Sequence changes in a helical minibinder against a DUF6966 domain-containing protein

The binding site on the DUF6966 domain-containing protein from Actinomycetes poses a mixed chemical problem. Greasy leucine, valine and phenylalanine side chains sit among lysines, arginines, asparagines and acidic residues, so a binder must cover the oily surface without leaving the charges around it badly matched. The binder studied here is an 88-residue minibinder. Its structures, and the effects reported for each mutation, are all computer predictions, judged at the modelled interface; nothing was measured.

Target sequence: MTDPDFDARLARLINSLDETVNLLLNHGESHWFKWATSCRAALHNNDAAAFDRALGAFGGMGTFNDLWILRVNGHAVEPDQESTVNERLTELRSLIWDDAMALRHELRASS

Starting binder: QNILDIIRDLFLLYFYLFADALEANGLDEDFLDDDDEFDEFFEAFARLRQEAEEEGEEDADAVEDLLDMIFEAAEKLAEKIEERIEAA

Structure prediction before any mutation:
Amino acid sequence: MTDPDFDARLARLINSLDETVNLLLNHGESHWFKWATSCRAALHNNDAAAFDRALGAFGGMGTFNDLWILRVNGHAVEPDQESTVNERLTELRSLIWDDAMALRHELRASS
Amino acid sequence: QNILDIIRDLFLLYFYLFADALEANGLDEDFLDDDDEFDEFFEAFARLRQEAEEEGEEDADAVEDLLDMIFEAAEKLAEKIEERIEAA
């Protein structure tokens, strides 16, 4: 029996990951694209470890938290687009973090 | 419009299928770290998309190259997964 609020939050997390996957592909960021699709696959397969996998990318320096989409980093982006792209990426990071944290908390509370 | 959206969707379809196969076999994205073909695809796709936005039209030869890269990358990835499964 699944909680409707849990299912809605899970769908939102998957949608945030889908947008992240498309952003990373459109701007040529292959490393974190592979991570995002792995997290998405784990969620689609109902793997409870998926939330820890997603949250692990926010740990320390050199992680998804430090990713900037910049021409100087080799990404396909014009200088006048960098602010807008990274603003959206920052929003997506926050959405993923918040939903993954809440879902993991709900799972731990129910077990 | 457009052929680049189709190419992106085809690549995502293949990659999502491979990501599911990796998950089912206990492999993660680190298995893909040495896959130069995916990195080459990402560079080529992003560059072509940006050029098409500036010019309003895609280069047909570059589109053909992207399609070839997708099929080559998919073939090699399927072989790598098959080898890992056989070694287990």
């Amino acid at each position: 029996m699944t909680d409707p609020d849990f299912d809605a939050r899970l769908a939102r997390l998957i949608n945030s990951l889908d947008e992240t996957v498309n952003l990373l592909l459109n701007h040529g960021e292959s490393h974190w694209f592979k991570w995002a699709t792995s997290c998405r696959a784990a969620l689609h397969n109902n793997d409870a470890a998926a939330f820890d996998r997603a949250l692990g990318a926010f740990g320390g320096m050199g992680t998804f938290n430090d990713l900037w989409i910049l021409r100087v980093n080799g990404h396909a982006v014009e200088p006048d687009q960098e602010s807008t792209v990274n603003e959206r990426l920052t929003e997506l990071r926050s959405l993923i973090w918040d939903d993954a944290m809440a879902l993991r908390h709900e799972l731990r509370a129910s077990s | 419009q457009n052929i680049l959206d189709i190419i992106r969707d085809l690549f995502l379809l293949y990659f999502y299928l491979f990501a599911d196969a990796l998950e089912a076999n206990g492999l993660d994205e680190d298995f893909l770290d040495d896959d130069d073909e995916f990195d080459e695809f990402f560079e080529a796709f992003a560059r072509l998309r940006q050029e098409a936005e500036e010019e309003g039209e895609e280069d047909a030869d570059a589109v053909e190259d992207l399609l070839d890269m997708i099929f080559e990358a998919a073939e090699k990835l399927a072989e790598k997964i098959e080898e890992r499964i056989e070694a287990a």

In the starting model, helix 1 of the binder laid Phe11, Leu12, Phe15 and Tyr16 over the target's Val21, Leu25, Phe33 and Thr37. Farther along that helix, binder Glu23 paired with target Arg53. Helix 2 added Phe42 and Phe45 against Leu25, while binder Asp39 paired with target Lys34. This design was the first running best.

1. Candidate 1 combined two helix 2 mutations, phenylalanine 42 to arginine and glutamine 50 to leucine. Its computed binding went down by a large margin, and the running best was kept. Phe42 had packed against target Leu25, Gly28, Glu29, Ser30 and Phe33, and Gln50 had hydrogen-bonded to target Glu78. The new model was too uncertain to show what replaced these contacts. Putting a charge where an aromatic ring had covered greasy residues probably hurt, but the pair was not separated.

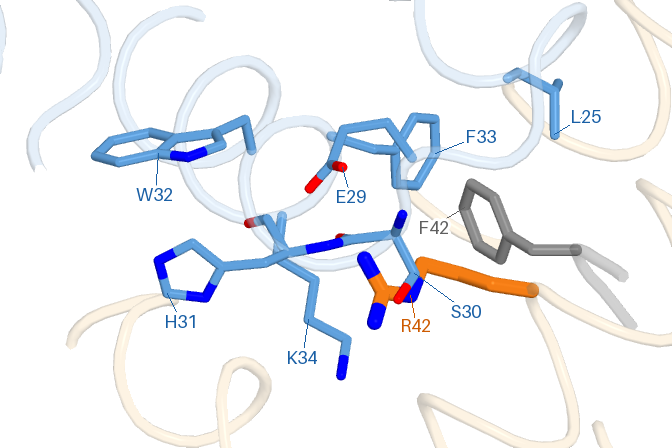
Phenylalanine 42 to arginine, with the old side chain gray, the new one orange and target residues, including Leu25, Phe33 and Lys34, blue. Only one of the repeated predictions is pictured each time, with dashes for its possible hydrogen bonds; some don't hold up in repeat predictions, and the text doesn't count them.

2. Candidate 2 changed glutamate 23 to arginine on helix 1 and aspartate 35 to glutamate on helix 2. It scored far below the running best, which stayed in place. Glu23 had formed a salt bridge with target Arg53 and packed on Ala42 and Asn45, despite lying near the like-charged Asp47. Asp35 had only grazed Lys34. No reliable binding pose emerged for the variant. An arginine facing Arg53 would likely replace attraction with repulsion, though the second mutation may have contributed.

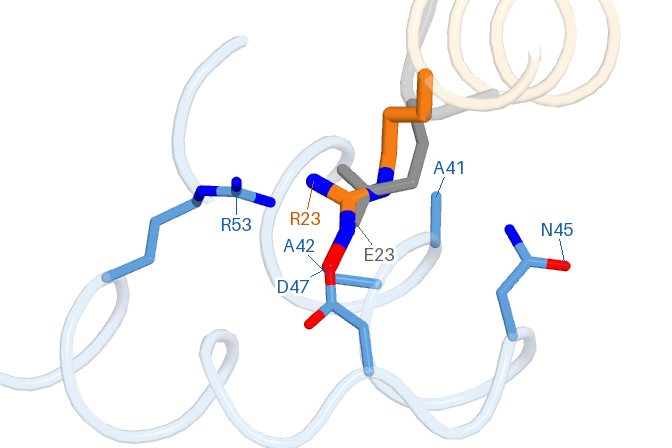
Glutamate 23 to arginine, shown with target Ala41, Ala42, Asn45, Asp47 and Arg53.

3. Candidate 3 placed tryptophan at two helix 1 positions, replacing arginine 8 and glutamate 23. It came out behind in the prediction, by a plain margin, and neither mutation was carried forward. Arg8 had packed on target Leu25, and Glu23 had held its salt bridge with Arg53. The modelled placement was not dependable enough to assign new contacts. Tryptophan brings bulk but no negative charge to answer Arg53, a plausible part of the loss.

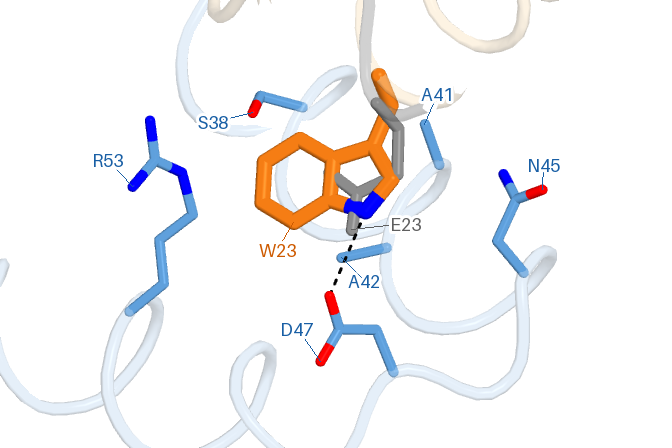
Glutamate 23 to tryptophan, shown with target residues including Ala42, Asn45, Asp47 and Arg53.

4. Candidate 4 made one mutation, arginine 8 to asparagine, near the start of helix 1. Predicted affinity fell sharply, and arginine was retained. In the running best, Arg8 lay against target Leu25. The variant's pose was too poorly defined to trace that contact. Asparagine is much shorter than arginine, so it may have covered less of the leucine.

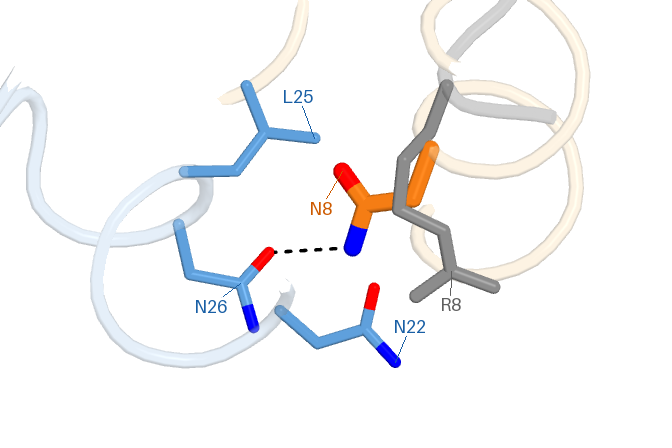
Arginine 8 to asparagine, shown with target Asn22, Leu25 and Asn26.

5. Candidate 5 changed tyrosine 16 to lysine in the middle of helix 1. It underperformed the running best in silico, by a plain margin, and was set aside. Tyr16 had packed on target Val21, Thr37 and Arg40. Where the lysine would settle could not be read with confidence. One likely problem is charge: lysine gives up the aromatic ring and sets a second positive group near Arg40.

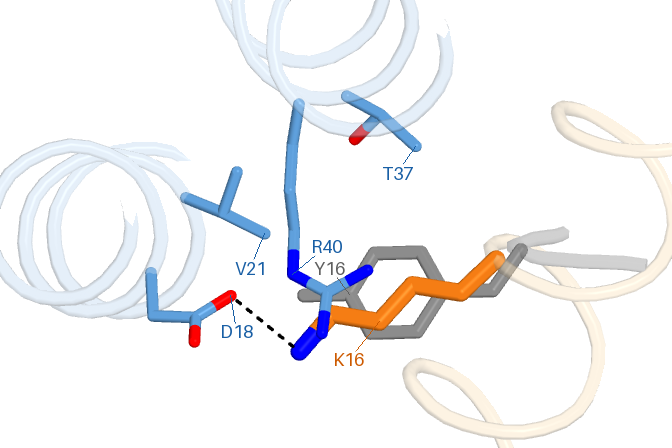
Tyrosine 16 to lysine, shown with target Asp18, Val21, Thr37 and Arg40.

6. Candidate 6 changed leucine 12 to tyrosine, also on helix 1. Computed binding went down plainly, so leucine stayed. Leu12 had packed on target Leu25 and Phe33; Tyr12 kept Phe33, lost Leu25, and reached Val21 and Thr37. Its neighbors shifted too: Phe11 lost Phe33, Tyr16 traded Val21 for Ala41, and Glu29 left Lys34. The larger side chain probably disturbed packing that the smaller leucine had allowed.

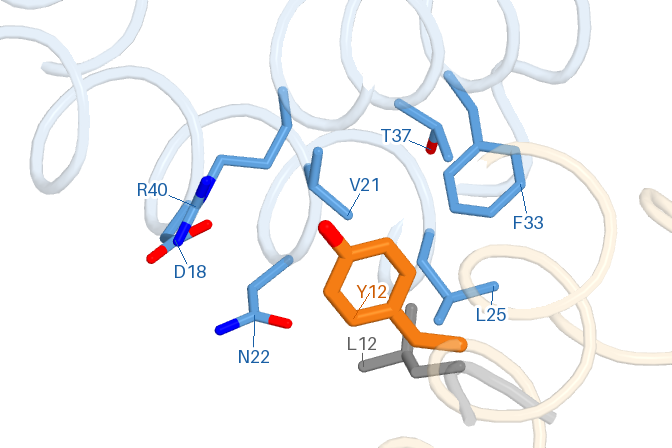
Leucine 12 to tyrosine, shown with target residues including Val21, Leu25, Phe33 and Thr37.

7. Candidate 7 changed phenylalanine 38 to glutamate on helix 2. It scored plainly below the running best, which remained unchanged. Both the old and the new side chain made only marginal contact with target Lys34. The clearer change was in the nearby loop, where binder Glu29 lost its packing on Lys34 and Trp35 and its hydrogen bond to Ser38. Losing those contacts may account for the drop, since the new negative charge gained no firm partner.

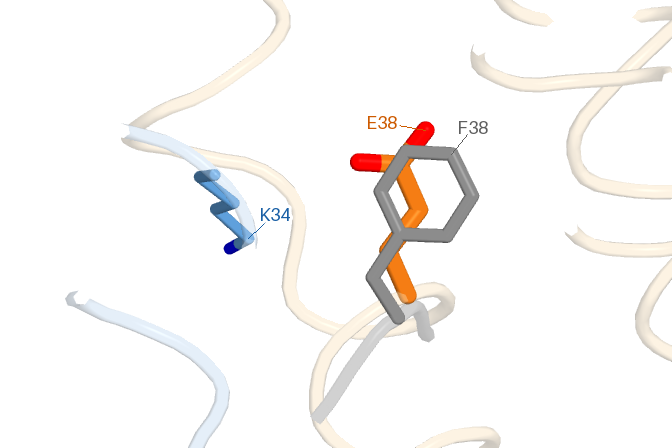
Phenylalanine 38 to glutamate, shown with target Lys34.

8. Candidate 8 joined phenylalanine 15 to serine on helix 1 with glutamate 43 to leucine on helix 2. It came out plainly ahead in the prediction, and both mutations were carried forward in a new running best. Phe15 had packed on target Phe33, Lys34 and Thr37; Ser15 kept only Phe33, while binder Ala19 picked up Thr37. Residue 43 had no lasting target contact before or after. The contacts do not explain the gain, nor do they show which mutation supplied it.

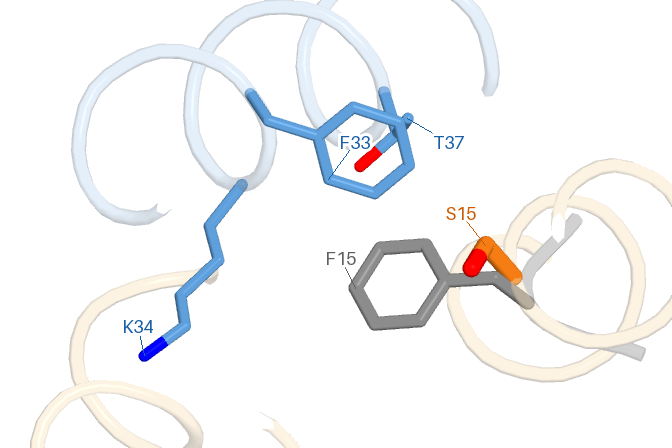
Phenylalanine 15 to serine, shown with target Phe33, Lys34 and Thr37.

9. Candidate 9 changed leucine 32 to phenylalanine in the loop between helices 1 and 2. Predicted affinity rose plainly, and Phe32 joined Ser15 and Leu43 in the running best. Leu32 had packed on target Lys34 and hydrogen-bonded to it through the binder's backbone; Phe32 kept no lasting contact. Ala19 also lost Thr37, and Glu29 lost Lys34 and Trp35. In exchange, Asp20 gained a hydrogen bond to His44 and Asp35 a salt bridge with Lys34. These new polar contacts may have outweighed the losses.

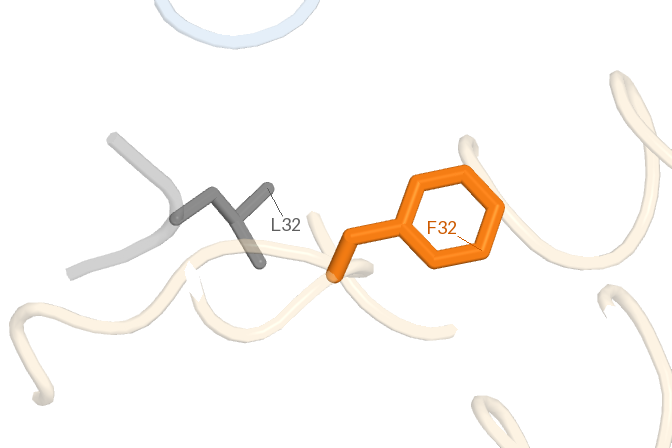
Leucine 32 to phenylalanine, with the old binder laid onto the new pose and no target residue close enough to be drawn.

10. Candidate 10 paired aspartate 33 to asparagine, in the same loop, with lysine 80 to isoleucine on helix 3. It fell far behind the running best in the prediction, and neither mutation was kept. Neither position held a lasting target contact in either model. Elsewhere, Arg8 gained hydrogen bonds to target Asn22 and Asn26, and Asp28 packed on Arg53, but Asp35 lost its salt bridge with Lys34. That lost charge pairing may have contributed, although the contacts leave most of so large a drop unexplained.

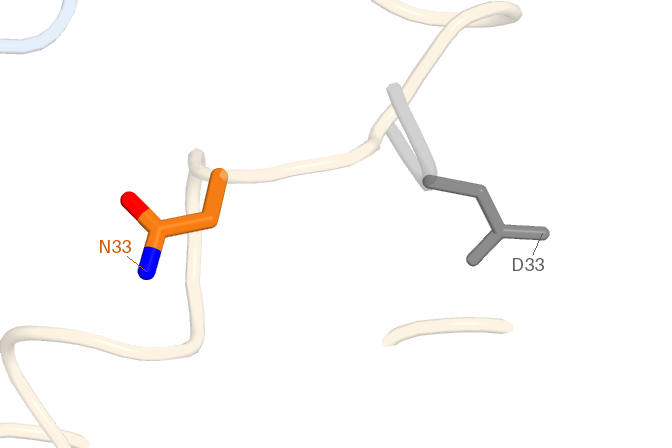
Aspartate 33 to asparagine, with the old binder laid onto the new pose and no target residue close enough to be drawn.

11. Candidate 11 changed glutamate 23 to histidine. Computed binding dropped by a large margin, leaving glutamate in place. His23 still packed on target Ala42 and Asn45 and gained packing and a hydrogen bond with Asp47, but it lost Ala41 and the salt bridge with Arg53. Other polar contacts appeared, including Asp39 with Lys34, while Asp35 lost Lys34 and Phe45 lost Leu25. The gain at Asp47 apparently did not make up for losing the negative charge opposite Arg53.

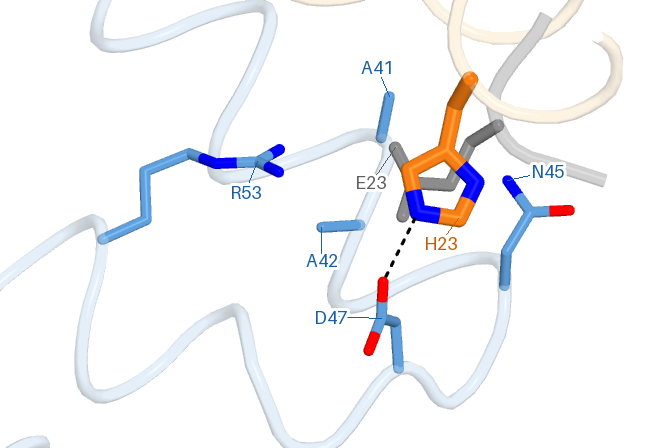
Glutamate 23 to histidine, shown with target Ala41, Ala42, Asn45, Asp47 and Arg53.

12. Candidate 12 put asparagine in place of glutamate 23. It was heavily outscored by the running best and was not adopted. Asn23 preserved the packing on target Ala41, Ala42 and Asn45 and added hydrogen bonds to Asn45 and Asp47. The Arg49 side chain also gained a hydrogen bond to the backbone of Asn26. What disappeared was the salt bridge with Arg53, which the neutral asparagine could not replace; this is the likeliest reason for the fall.

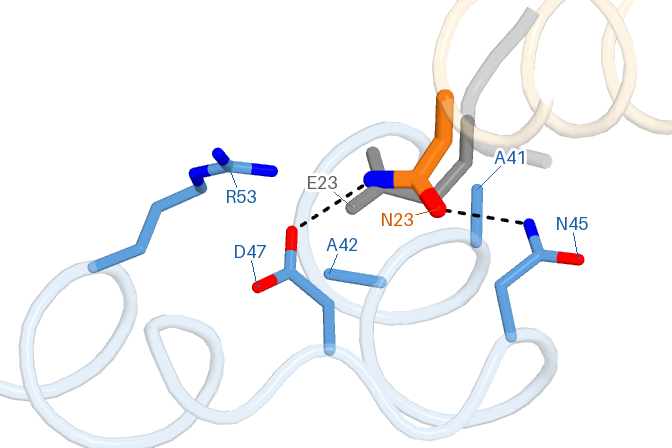
Glutamate 23 to asparagine, shown with target Ala41, Ala42, Asn45, Asp47 and Arg53.

13. Candidate 13 changed phenylalanine 11 to glycine on helix 1. Predicted affinity fell by a large margin, and phenylalanine was retained. Phe11 had packed on target Leu25 and Phe33, whereas Gly11 held neither. Leu12 also lost Phe33. Around Lys34, a salt bridge from Asp33 appeared as the one from Asp35 vanished, and Glu29 gained packing on Lys34 and Ser38. The loss of greasy surface probably mattered most, since glycine has no side chain to cover these residues.

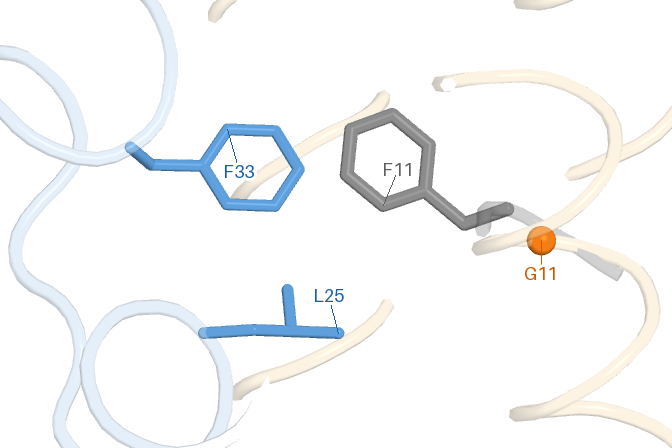
Phenylalanine 11 to glycine, shown with target Leu25 and Phe33.

14. Candidate 14 changed glutamate 23 to methionine. It scored far below the running best, so glutamate stayed. Met23 retained packing on target Ala41, Ala42 and Asn45, but had no charge to pair with Arg53. Arg8 gained a hydrogen bond to Asn22, while Phe45 lost its contact with Leu25. With the local packing preserved, the missing salt bridge is a reasonable explanation.

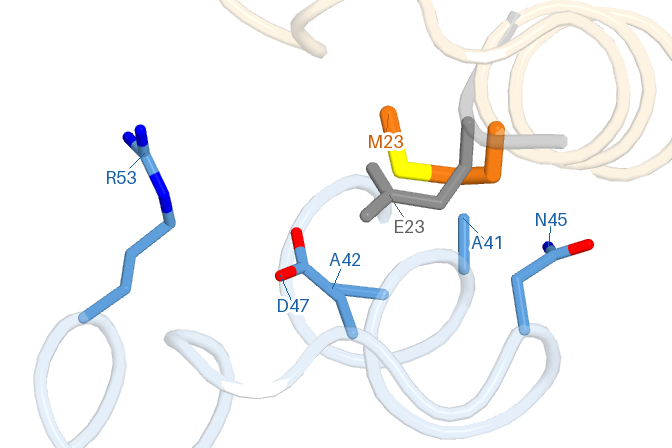
Glutamate 23 to methionine, shown with target Ala41, Ala42, Asn45, Asp47 and Arg53.

15. Candidate 15 combined arginine 8 to asparagine with phenylalanine 45 to leucine on helix 2. It underperformed by a large margin in silico, and both original residues were kept. Arg8 and Phe45 had each packed on target Leu25, from different helices. The prediction gave no trustworthy view of the replacements. Both are smaller than the residues they replaced, which may have reduced cover over Leu25, but their separate effects remain unknown here.

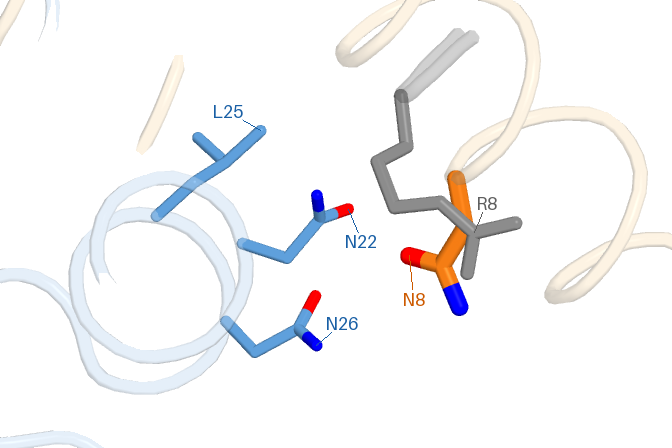
Arginine 8 to asparagine, with the variant laid onto the earlier design's pose and target Asn22, Leu25 and Asn26 drawn.

16. Candidate 16 changed aspartate 30 to leucine in the loop between helices 1 and 2. Its computed binding was much lower, and the running best did not change. Asp30 had made only slight contact with target Lys34, and the variant's pose was too uncertain to interpret. Removing a negative charge near a lysine could be unfavorable, but such a small contact does not readily explain so large an effect.

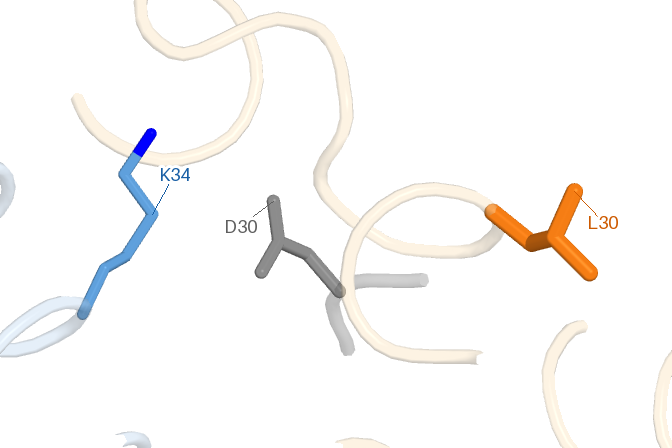
Aspartate 30 to leucine, with the variant laid onto the earlier design's pose and target Lys34 drawn.

17. Candidate 17 combined phenylalanine 11 to tyrosine with glutamate 23 to leucine, both on helix 1. It came out far behind in the prediction, and neither mutation was accepted. Phe11 had covered target Leu25 and Phe33, while Glu23 had packed on Ala41, Ala42 and Asn45 and paired with Arg53. The new arrangement could not be modelled confidently. Leucine cannot form that charge pair, a likely contributor, but the share due to Tyr11 is unresolved.

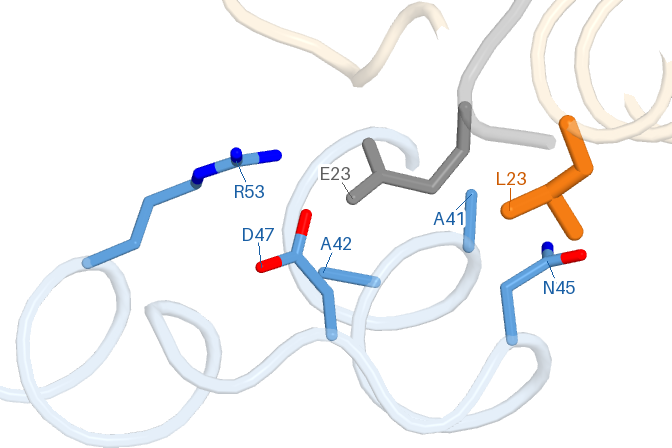
Glutamate 23 to leucine, with the variant laid onto the earlier design's pose and target Ala41, Ala42, Asn45, Asp47 and Arg53 drawn.

The overall best was therefore the design from candidate 9, carrying Ser15, Phe32 and Leu43. It was predicted to bind far better than the starting design, with a confidently modelled interface.

Final binder: QNILDIIRDLFLLYSYLFADALEANGLDEDFFDDDDEFDEFFLAFARLRQEAEEEGEEDADAVEDLLDMIFEAAEKLAEKIEERIEAA

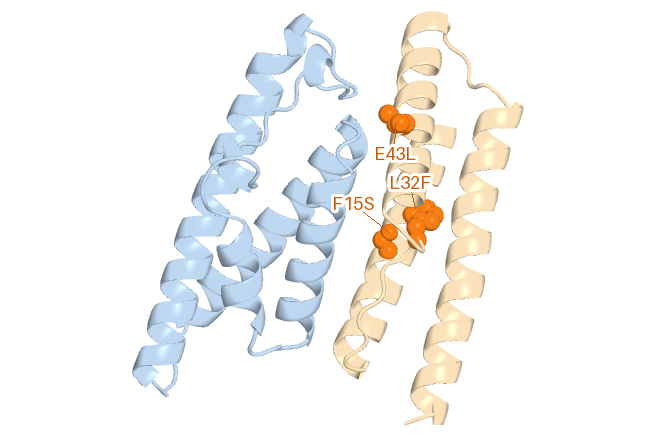
The whole final complex, with the target pale blue, the binder pale orange and the side chains that differ from the start as orange spheres.

For this target, the predictions favored a greasy core bordered by well-placed negative charge. On helix 1, binder Phe11 and Leu12 covered target Leu25 and Phe33, and Tyr16 covered Val21, Thr37 and Arg40. Glycine at 11, tyrosine at 12 and lysine at 16 each lowered the prediction when tested alone. Arg8 also belonged to this surface through Leu25; shortening it to asparagine was costly on its own. On helix 2, Phe42 and Phe45 completed the cover, though their replacements were tested only alongside other mutations.

The most consistent lesson concerned position 23, which called for a negatively charged side chain opposite target Arg53. Histidine, asparagine and methionine each failed to match glutamate when tested alone, even where packing or new hydrogen bonds remained. Arginine, tryptophan and leucine also accompanied losses, but only in pairs. Near Lys34, the final model used Asp35 for a salt bridge, and removing the acid at position 30 was unfavorable. Negative charge was not welcome everywhere, however: glutamate in place of Phe38 lowered the prediction.

Bigger contact surfaces were not always better. Ser15 and Leu43 improved the prediction together, without showing which was responsible, and Phe32 improved it alone despite making no lasting target contact. The predictions therefore favor keeping the aromatic and leucine core, preserving Glu23, and avoiding charge or lost bulk within the greasy patch, while leaving room to test positions at its edge.